The target was the HigA family addiction module antidote protein.

Target sequence: MRKLKPVTPGELLREEFLIPMGLTQYGLAKEIGVPAQRIGDIVGGKRAITADTDLRLCRFFGLSNGYWLRAQAAYDTEVAEEALAKTLAKIRPWAGVPTHAGSRA

Starting minibinder sequence: SERFRNAVRRLRFKIALLERDDNPADREGAIARARRYLVQLRALGPEHPGVRELIGRVEAALRRLQ

A model of the two together, with the target as the first chain:
């Protein structure tokens, strides 16, 4: 039995935006000035979202710039974490890592 | 089950994106998405600790959006 894949940015676009708003892929492509095939490839999980596409989508949907790039990065990270689990377990964290779990600054 | 774990994982991903876009220009859209996530989480079983955590995060996001 196969695991379900992580949420792609294209799946997020279709499920959380296009379907609830009643927008077609063709209609979206027309509104943001890109070829319809680009939207179809993104929705199908065949094409990563670039900064160009992120800015167009964010302007159209009223989202903070980088929204789709963050979705792409989260997808890519989740996929890579699964693929690299054993490799990452062999890497020792730097001893001077900030003292609070989850600290990023 | 595997289906349950995957559903929770997928919702966690969407909720993280909702949290990071904490002042969207389309506030009504963000509220609508948050409410759909609550419905889905409640259907999965609010007594499960992982689901309960996510419900709390979505409710916090709703308070910020409203």
């Amino acid at each position: 039995m196969r695991k379900l894949k992580p949420v792609t940015p294209g799946e997020l676009l279709r499920e959380e935006f296009l379907i609830p708003m009643g927008l077609t892929q063709y209609g979206l492509a027309k509104e943001i000035g890109v070829p319809a095939q680009r939207i179809g490839d993104i929705v199908g999980g065949k094409r990563a979202i670039t900064a160009d596409t992120d800015l167009r989508l964010c302007r159209f949907f009223g989202l903070s710039n980088g929204y789709w790039l963050r979705a792409q990065a989260a997808y890519d990270t989740e996929v890579a974490e699964e693929a690299l689990a054993k490799t990452l377990a062999k890497i020792r964290p730097w001893a001077g890592v900030p003292t609070h779990a989850g600290s990023r600054a | 089950s595997e289906r349950f774990r995957n559903a929770v994982r997928r919702l966690r991903f969407k909720i993280a994106l909702l949290e990071r876009d904490d002042n969207p220009a389309d506030r009504e859209g963000a509220i609508a998405r948050a409410r759909r996530y609550l419905v889905q989480l409640r259907a999965l079983g609010p007594e499960h600790p992982g689901v309960r955590e996510l419900i709390g995060r979505v409710e916090a996001a709703l308070r910020r959006l409203q």

Every structure and every effect on binding described here came from computation rather than experiment.

The first trial, E2Y, was predicted to bind far worse than the starting design, which remained the baseline. Glu2, in the binder's first helix, had only grazed the target's Arg2 and Leu4. With tyrosine there, the binder could not be placed reliably, and such faint original contacts did not explain so large a loss.

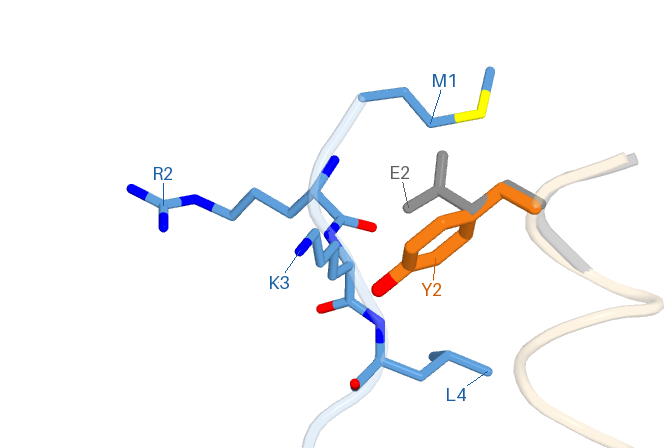
E2Y is laid onto the earlier design's pose near target Arg2, Lys3 and Leu4, with the old side chain gray, the new one orange and target residues blue. In every panel, a dashed line is a polar contact in that particular model; the discussion ignores those that don't recur across predictions.

In the second trial, N6Y+R9H+R36N+Y37N, computed binding went down steeply. In the binder's first helix, Asn6 had rested on target Leu4, while Arg9 hydrogen-bonded to that residue's backbone and formed a salt bridge with target Glu78. In its second helix, Arg36 and Tyr37 had held target Glu16. The variant had no dependable pose, plausibly because both helices lost attachments, although no single mutation could be blamed.

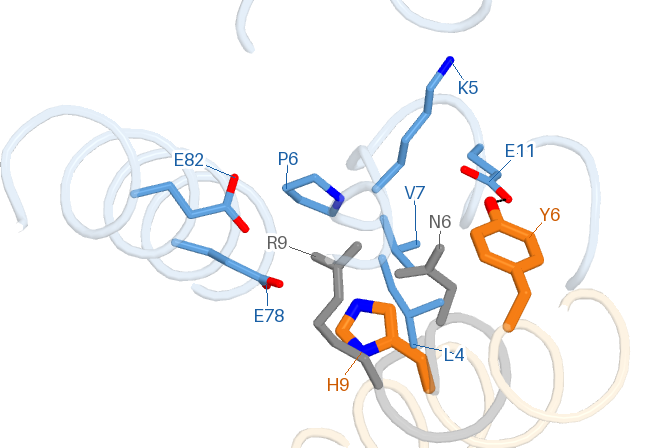
R9H and N6Y are shown with target residues including Leu4, Val7 and Glu78.

The third trial, N23R+A25Q+R33E+Y37F, was predicted to be highly deleterious. In the binder's loop, Asn23 had brushed target Ser64, and Ala25 had shared a backbone hydrogen bond with target Gly62. Binder Arg33, which had lain against target Phe17, had its charge reversed, and Y37F removed the hydroxyl available to target Glu16. The resulting complex was too uncertain to show which change mattered.

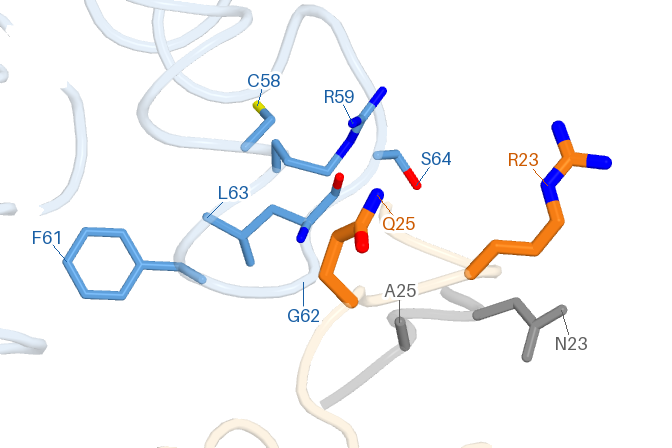
A25Q and N23R are overlaid on the earlier design's pose beside target Gly62, Leu63 and Ser64.

The fourth trial, D26G, was predicted to boost binding greatly. Like the aspartate before it, Gly26 in the binder's loop made a backbone hydrogen bond with target Gly62, but its neighbours changed partners. Binder Ala25 let go of Gly62, Asn23 settled against it, and Asp22 gained hydrogen bonds to target Ser64. Glycine allows backbone angles that other residues resist, so it may have let the loop fit this stretch more closely. This variant became the baseline.

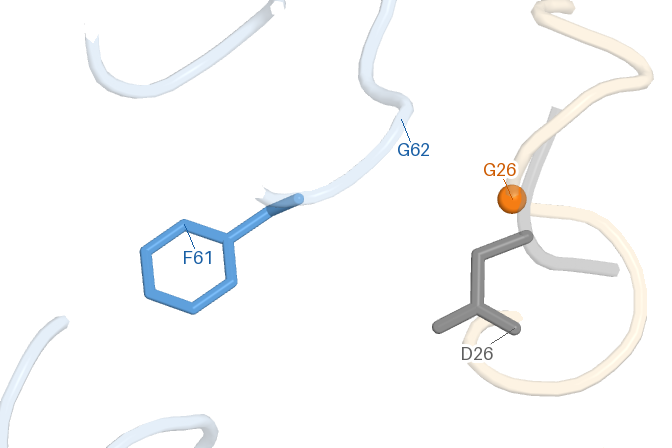
D26G is shown next to target Phe61 and Gly62.

With R10H+F13Y+R20E+R36S, the fifth trial, computed binding went down sharply. Some of the new contacts looked attractive: binder Tyr13 hydrogen-bonded to the backbone of target Ala71, and Glu20 formed a salt bridge with target Arg70. However, binder positions 10 and 14 lost their salt bridges to target Glu15, and Ser36 kept none of the arginine's hold on target Glu16 and Pro20. The losses at these acidic residues probably outweighed the gains.

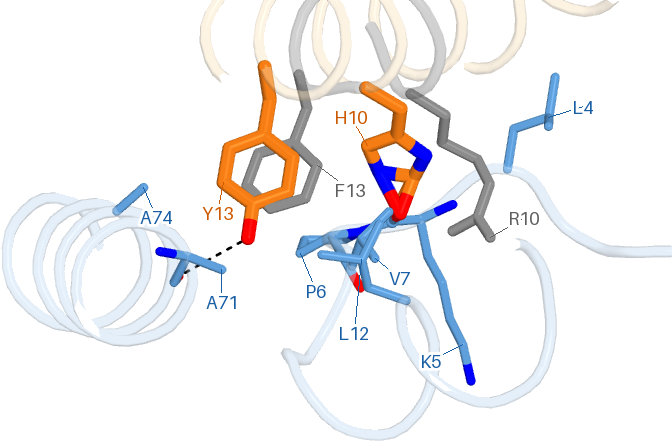
F13Y and R10H appear with target Val7, Leu12, Ala71 and Ala74.

The sixth trial, R5E+D21T+N23Q+G26T, was predicted to be severely damaging. Binder position 5 made no lasting contact before or after, which pointed toward the loop. There, Asp21, Asn23 and Gly26 had hydrogen-bonded along the target from Gly62 to Ser64. Their replacements lost those bonds: Gln23 and Thr26 merely leaned on that stretch, and Thr21 scarcely reached target Tyr67. Packing alone seemed a poor substitute for the hydrogen-bond network.

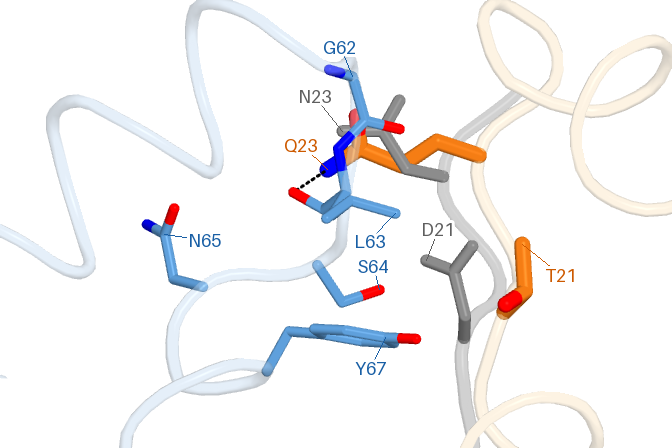
N23Q and D21T are shown with target Gly62, Leu63, Ser64 and Tyr67.

In the seventh trial, R36L was predicted to diminish binding greatly. Binder Arg36 had formed a salt bridge with target Glu16, hydrogen-bonded to its backbone and lain against target Pro20. Leucine, shorter and uncharged, made no persistent contact. The binder also shifted, breaking the salt bridges from its Arg9 to target Glu78 and from its Arg10 to target Glu15. Arg36 thus appeared to help position the whole binder.

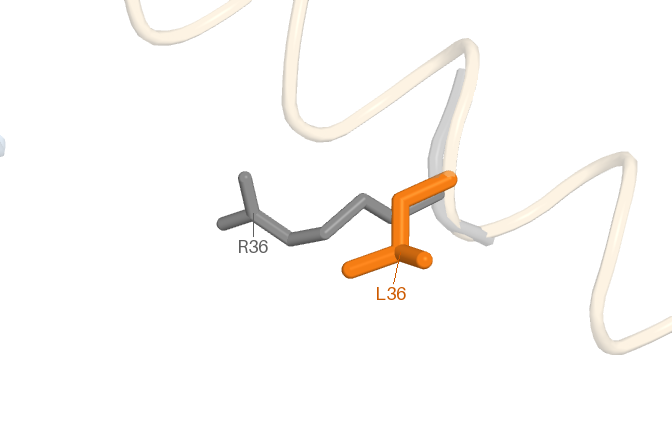
R36L is shown with the old binder laid onto the new pose and no target residue near enough to draw.

The eighth trial, F13V, was predicted to be beneficial. Phe13, in the binder's first helix, had spanned target Val7, Ala71 and Ala74. Valine touched only Val7, while binder Arg9 gained contact with target Pro6. The contacts did not readily explain the improvement, though a smaller side chain may have let the helix sit more comfortably. F13V joined D26G in the baseline.

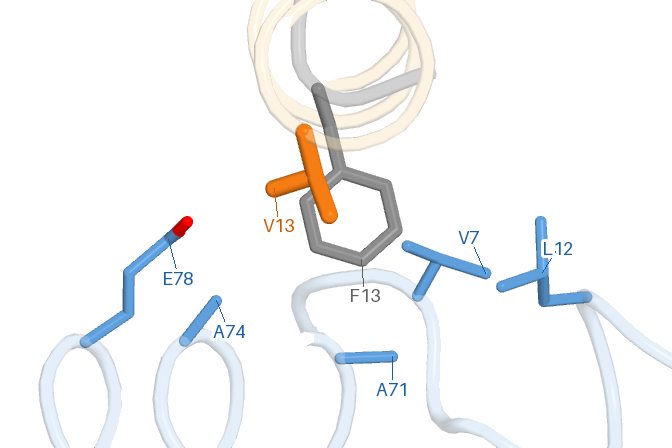
F13V is shown among target Val7, Leu12, Ala71 and Ala74.

For the ninth trial, F4V+R20D+D22H+Y37W, computed binding went up. Binder Arg20 had pressed a positive charge against target Arg70, whereas Asp20 only skimmed Arg70 and Ser64. Binder His22 kept the backbone hydrogen bond to target Ser64 but lost the side-chain bond, and Trp37 preserved the tyrosine's packing and hydrogen bonding with target Glu16. Position 4 of the binder stayed off the interface. Elsewhere, binder Lys14 took over from Val13 against target Val7, and Arg9 moved from target Pro6 to the like-charged Lys3. Relief of repulsion at Arg70 was a plausible cause, but no variant isolated it. All four mutations were carried into the baseline.

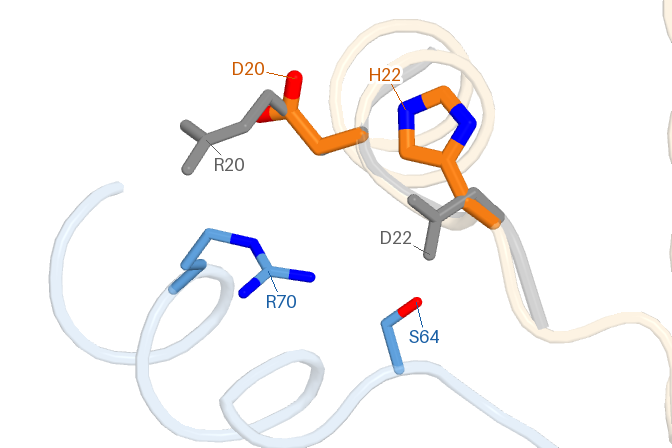
R20D and D22H appear beside target Ser64 and Arg70.

The tenth trial, K14S, was predicted to bind much worse. Binder Lys14 had laid its long chain against target Val7 and Leu12 and paired its charge with target Glu15 and Glu16. Serine hardly reached Leu12 or Glu16, and the pose shifted. This mixed hydrophobic and acidic patch apparently suited a long side chain with a positive tip.

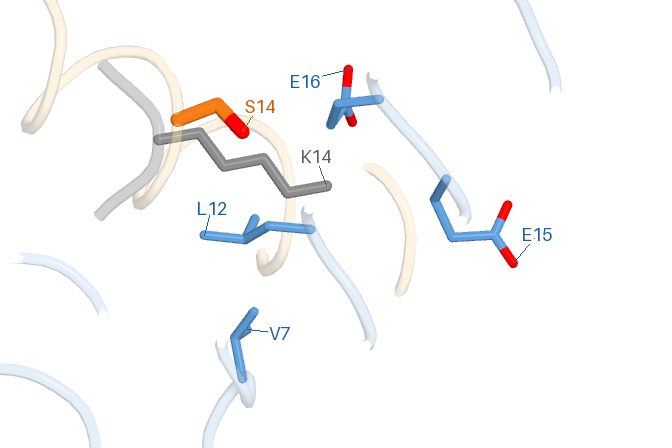
K14S is shown with target Val7, Leu12, Glu15 and Glu16.

R33Y, the eleventh trial, was predicted to be strongly deleterious. Binder Arg33 had rested on target Glu16 and Phe17. Tyrosine kept Phe17, added target Met21, Phe61 and Leu63, and hydrogen-bonded to the Phe61 backbone. Yet the binder moved, and its Asn6 came off target Leu4. The richer local packing may have come at the expense of the overall fit.

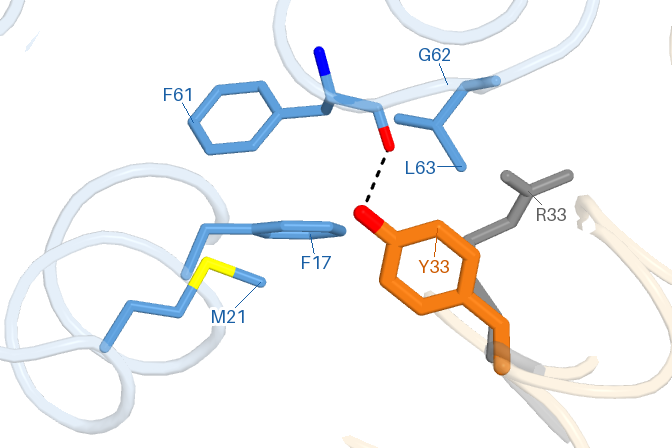
R33Y is shown near target Phe17, Met21, Phe61 and Leu63, with the old binder laid onto the new pose.

In the twelfth trial, R33K, computed binding went down by a wide margin. Lysine retained the charge, but no trustworthy pose emerged to show whether the contacts with target Glu16 and Phe17 survived. Together with the tyrosine result, this suggested that neither charge nor a flat surface sufficed, and that arginine's particular reach and shape mattered.

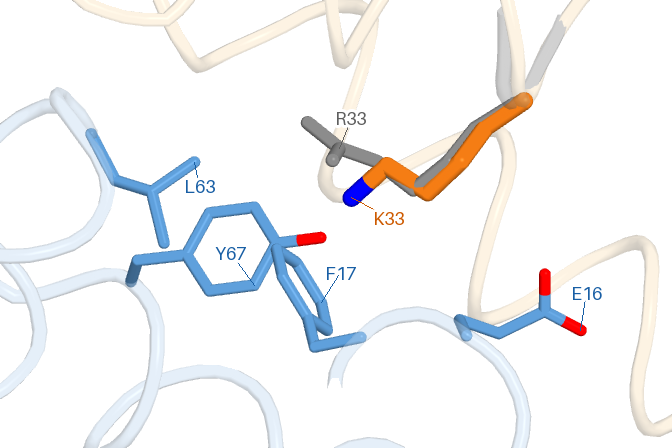
R33K is overlaid on the earlier design's pose near target Glu16, Phe17, Leu63 and Tyr67.

The thirteenth trial, N6D+L17Y+A25G+R33G, was predicted to diminish binding severely. Binder Leu17 had nestled against target Tyr67, Arg70 and Ala71, and Asn6 had hydrogen-bonded to the backbone of target Leu4. The variant adopted a different pose, in which its Asp6, Tyr17 and Gly25 had no stable partners and Gly33 only grazed target Glu16. Tyrosine may have been too bulky at position 17, but losing Arg33 could also have accounted for the result.

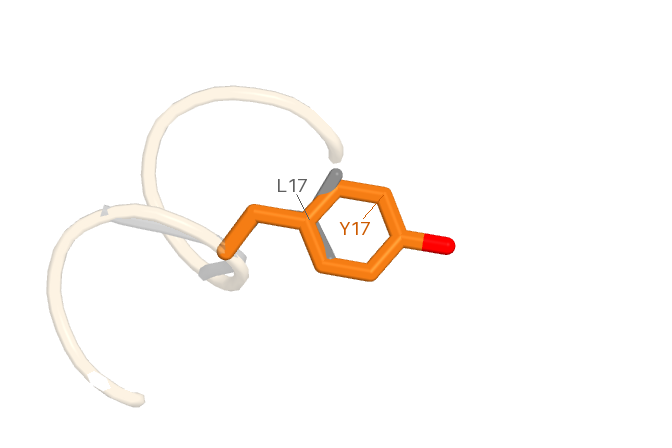
L17Y is shown with the old binder superimposed on the new pose and no target residue within drawing range.

The fourteenth trial, E2Q+D21F+N23Y+G26V, was predicted to bind far worse. Binder Glu2 had been peripheral, but Asp21, Asn23 and Gly26 had fastened the loop to target Gly62, Leu63 and Ser64. With larger residues there, the binder found no convincing placement. As in the sixth trial, the loop seemed to need its compact residues, although their separate contributions were unresolved.

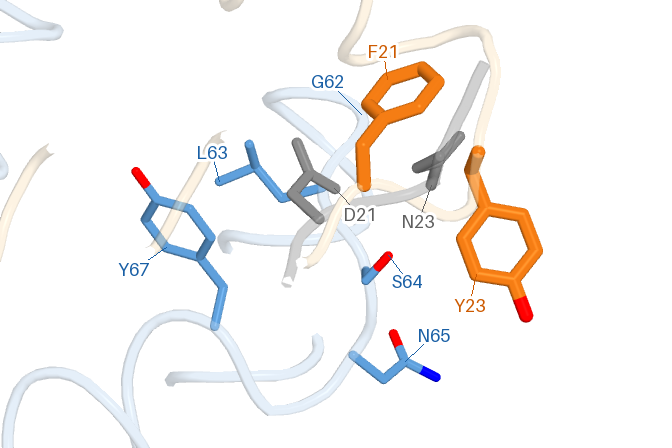
D21F and N23Y are laid onto the earlier design's pose beside target Gly62, Leu63, Ser64 and Tyr67.

With R10I, the fifteenth trial, computed binding went down. Isoleucine kept the contact with target Val7 but could not reproduce the arginine's salt bridge to target Glu11 or its hydrogen bond to the backbone of target Lys5. Binder Lys14 also slipped off Val7. Hydrophobic contact apparently covered only part of this position's role.

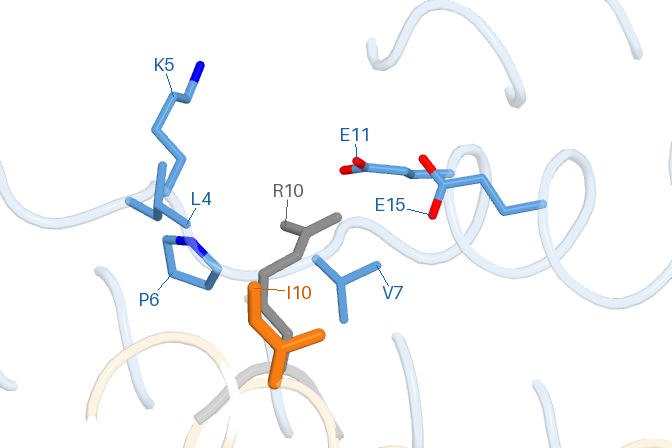
R10I appears with target Lys5, Val7, Glu11 and Glu15.

The sixteenth trial, R9V+R10K+K14L+D20E, was predicted to be very damaging. Binder Lys10 formed salt bridges with target Glu15 and Glu16, and Glu20 paired with target Arg70. Against that, binder Val9 lost the bonds to target Glu78 and the Leu4 backbone, while Leu14 touched target Leu12 and Glu16 without offering a charge. New salt bridges again seemed unable to compensate for the contacts given up.

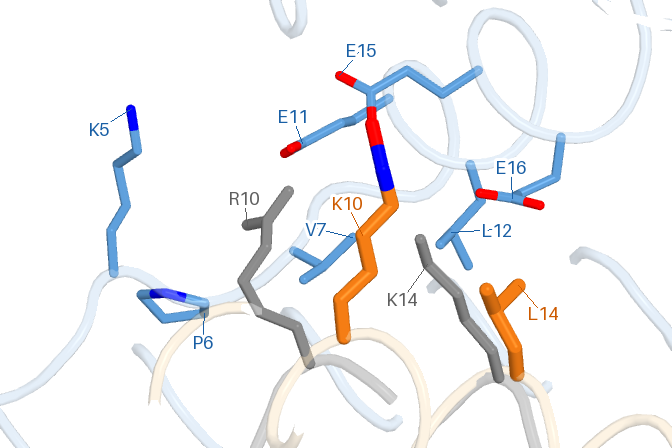
R10K and K14L are shown with target Val7, Leu12, Glu15 and Glu16.

The best design overall came from the ninth trial. It carried F4V+F13V+R20D+D22H+D26G+Y37W, had a confidently modelled interface and was predicted to bind far better than the start.

Final sequence: SERVRNAVRRLRVKIALLEDDHNPAGREGAIARARRWLVQLRALGPEHPGVRELIGRVEAALRRLQ

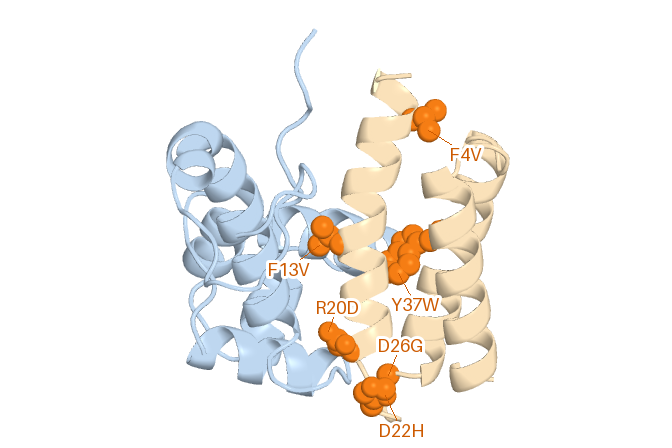
The whole final complex is shown with the target pale blue, the binder pale orange and side chains that differ from the start as orange spheres.

Taken together, the predictions favored long, positive binder side chains facing the target's glutamates: Arg9 at Glu78, Arg10 at Glu11, Lys14 at Glu15 and Glu16, and Arg36 at Glu16. They also favored Arg33 against target Phe17, over either lysine or tyrosine. The best design supported these with Asn6 on target Leu4, hydrophobic Leu17 against target Tyr67, Arg70 and Ala71, and an aromatic hydrogen-bond donor at position 37 for target Glu16. In the binder's loop, the preference was for Gly26 alongside small, polar Asp21 and Asn23, bonding to the target from Gly62 to Ser64. Valine was preferred to phenylalanine at binder position 13 and, less certainly, aspartate to arginine opposite target Arg70. The predictions argued against shortening or neutralizing the basic anchors, crowding the loop, and adding local contacts at the cost of the binder's overall placement.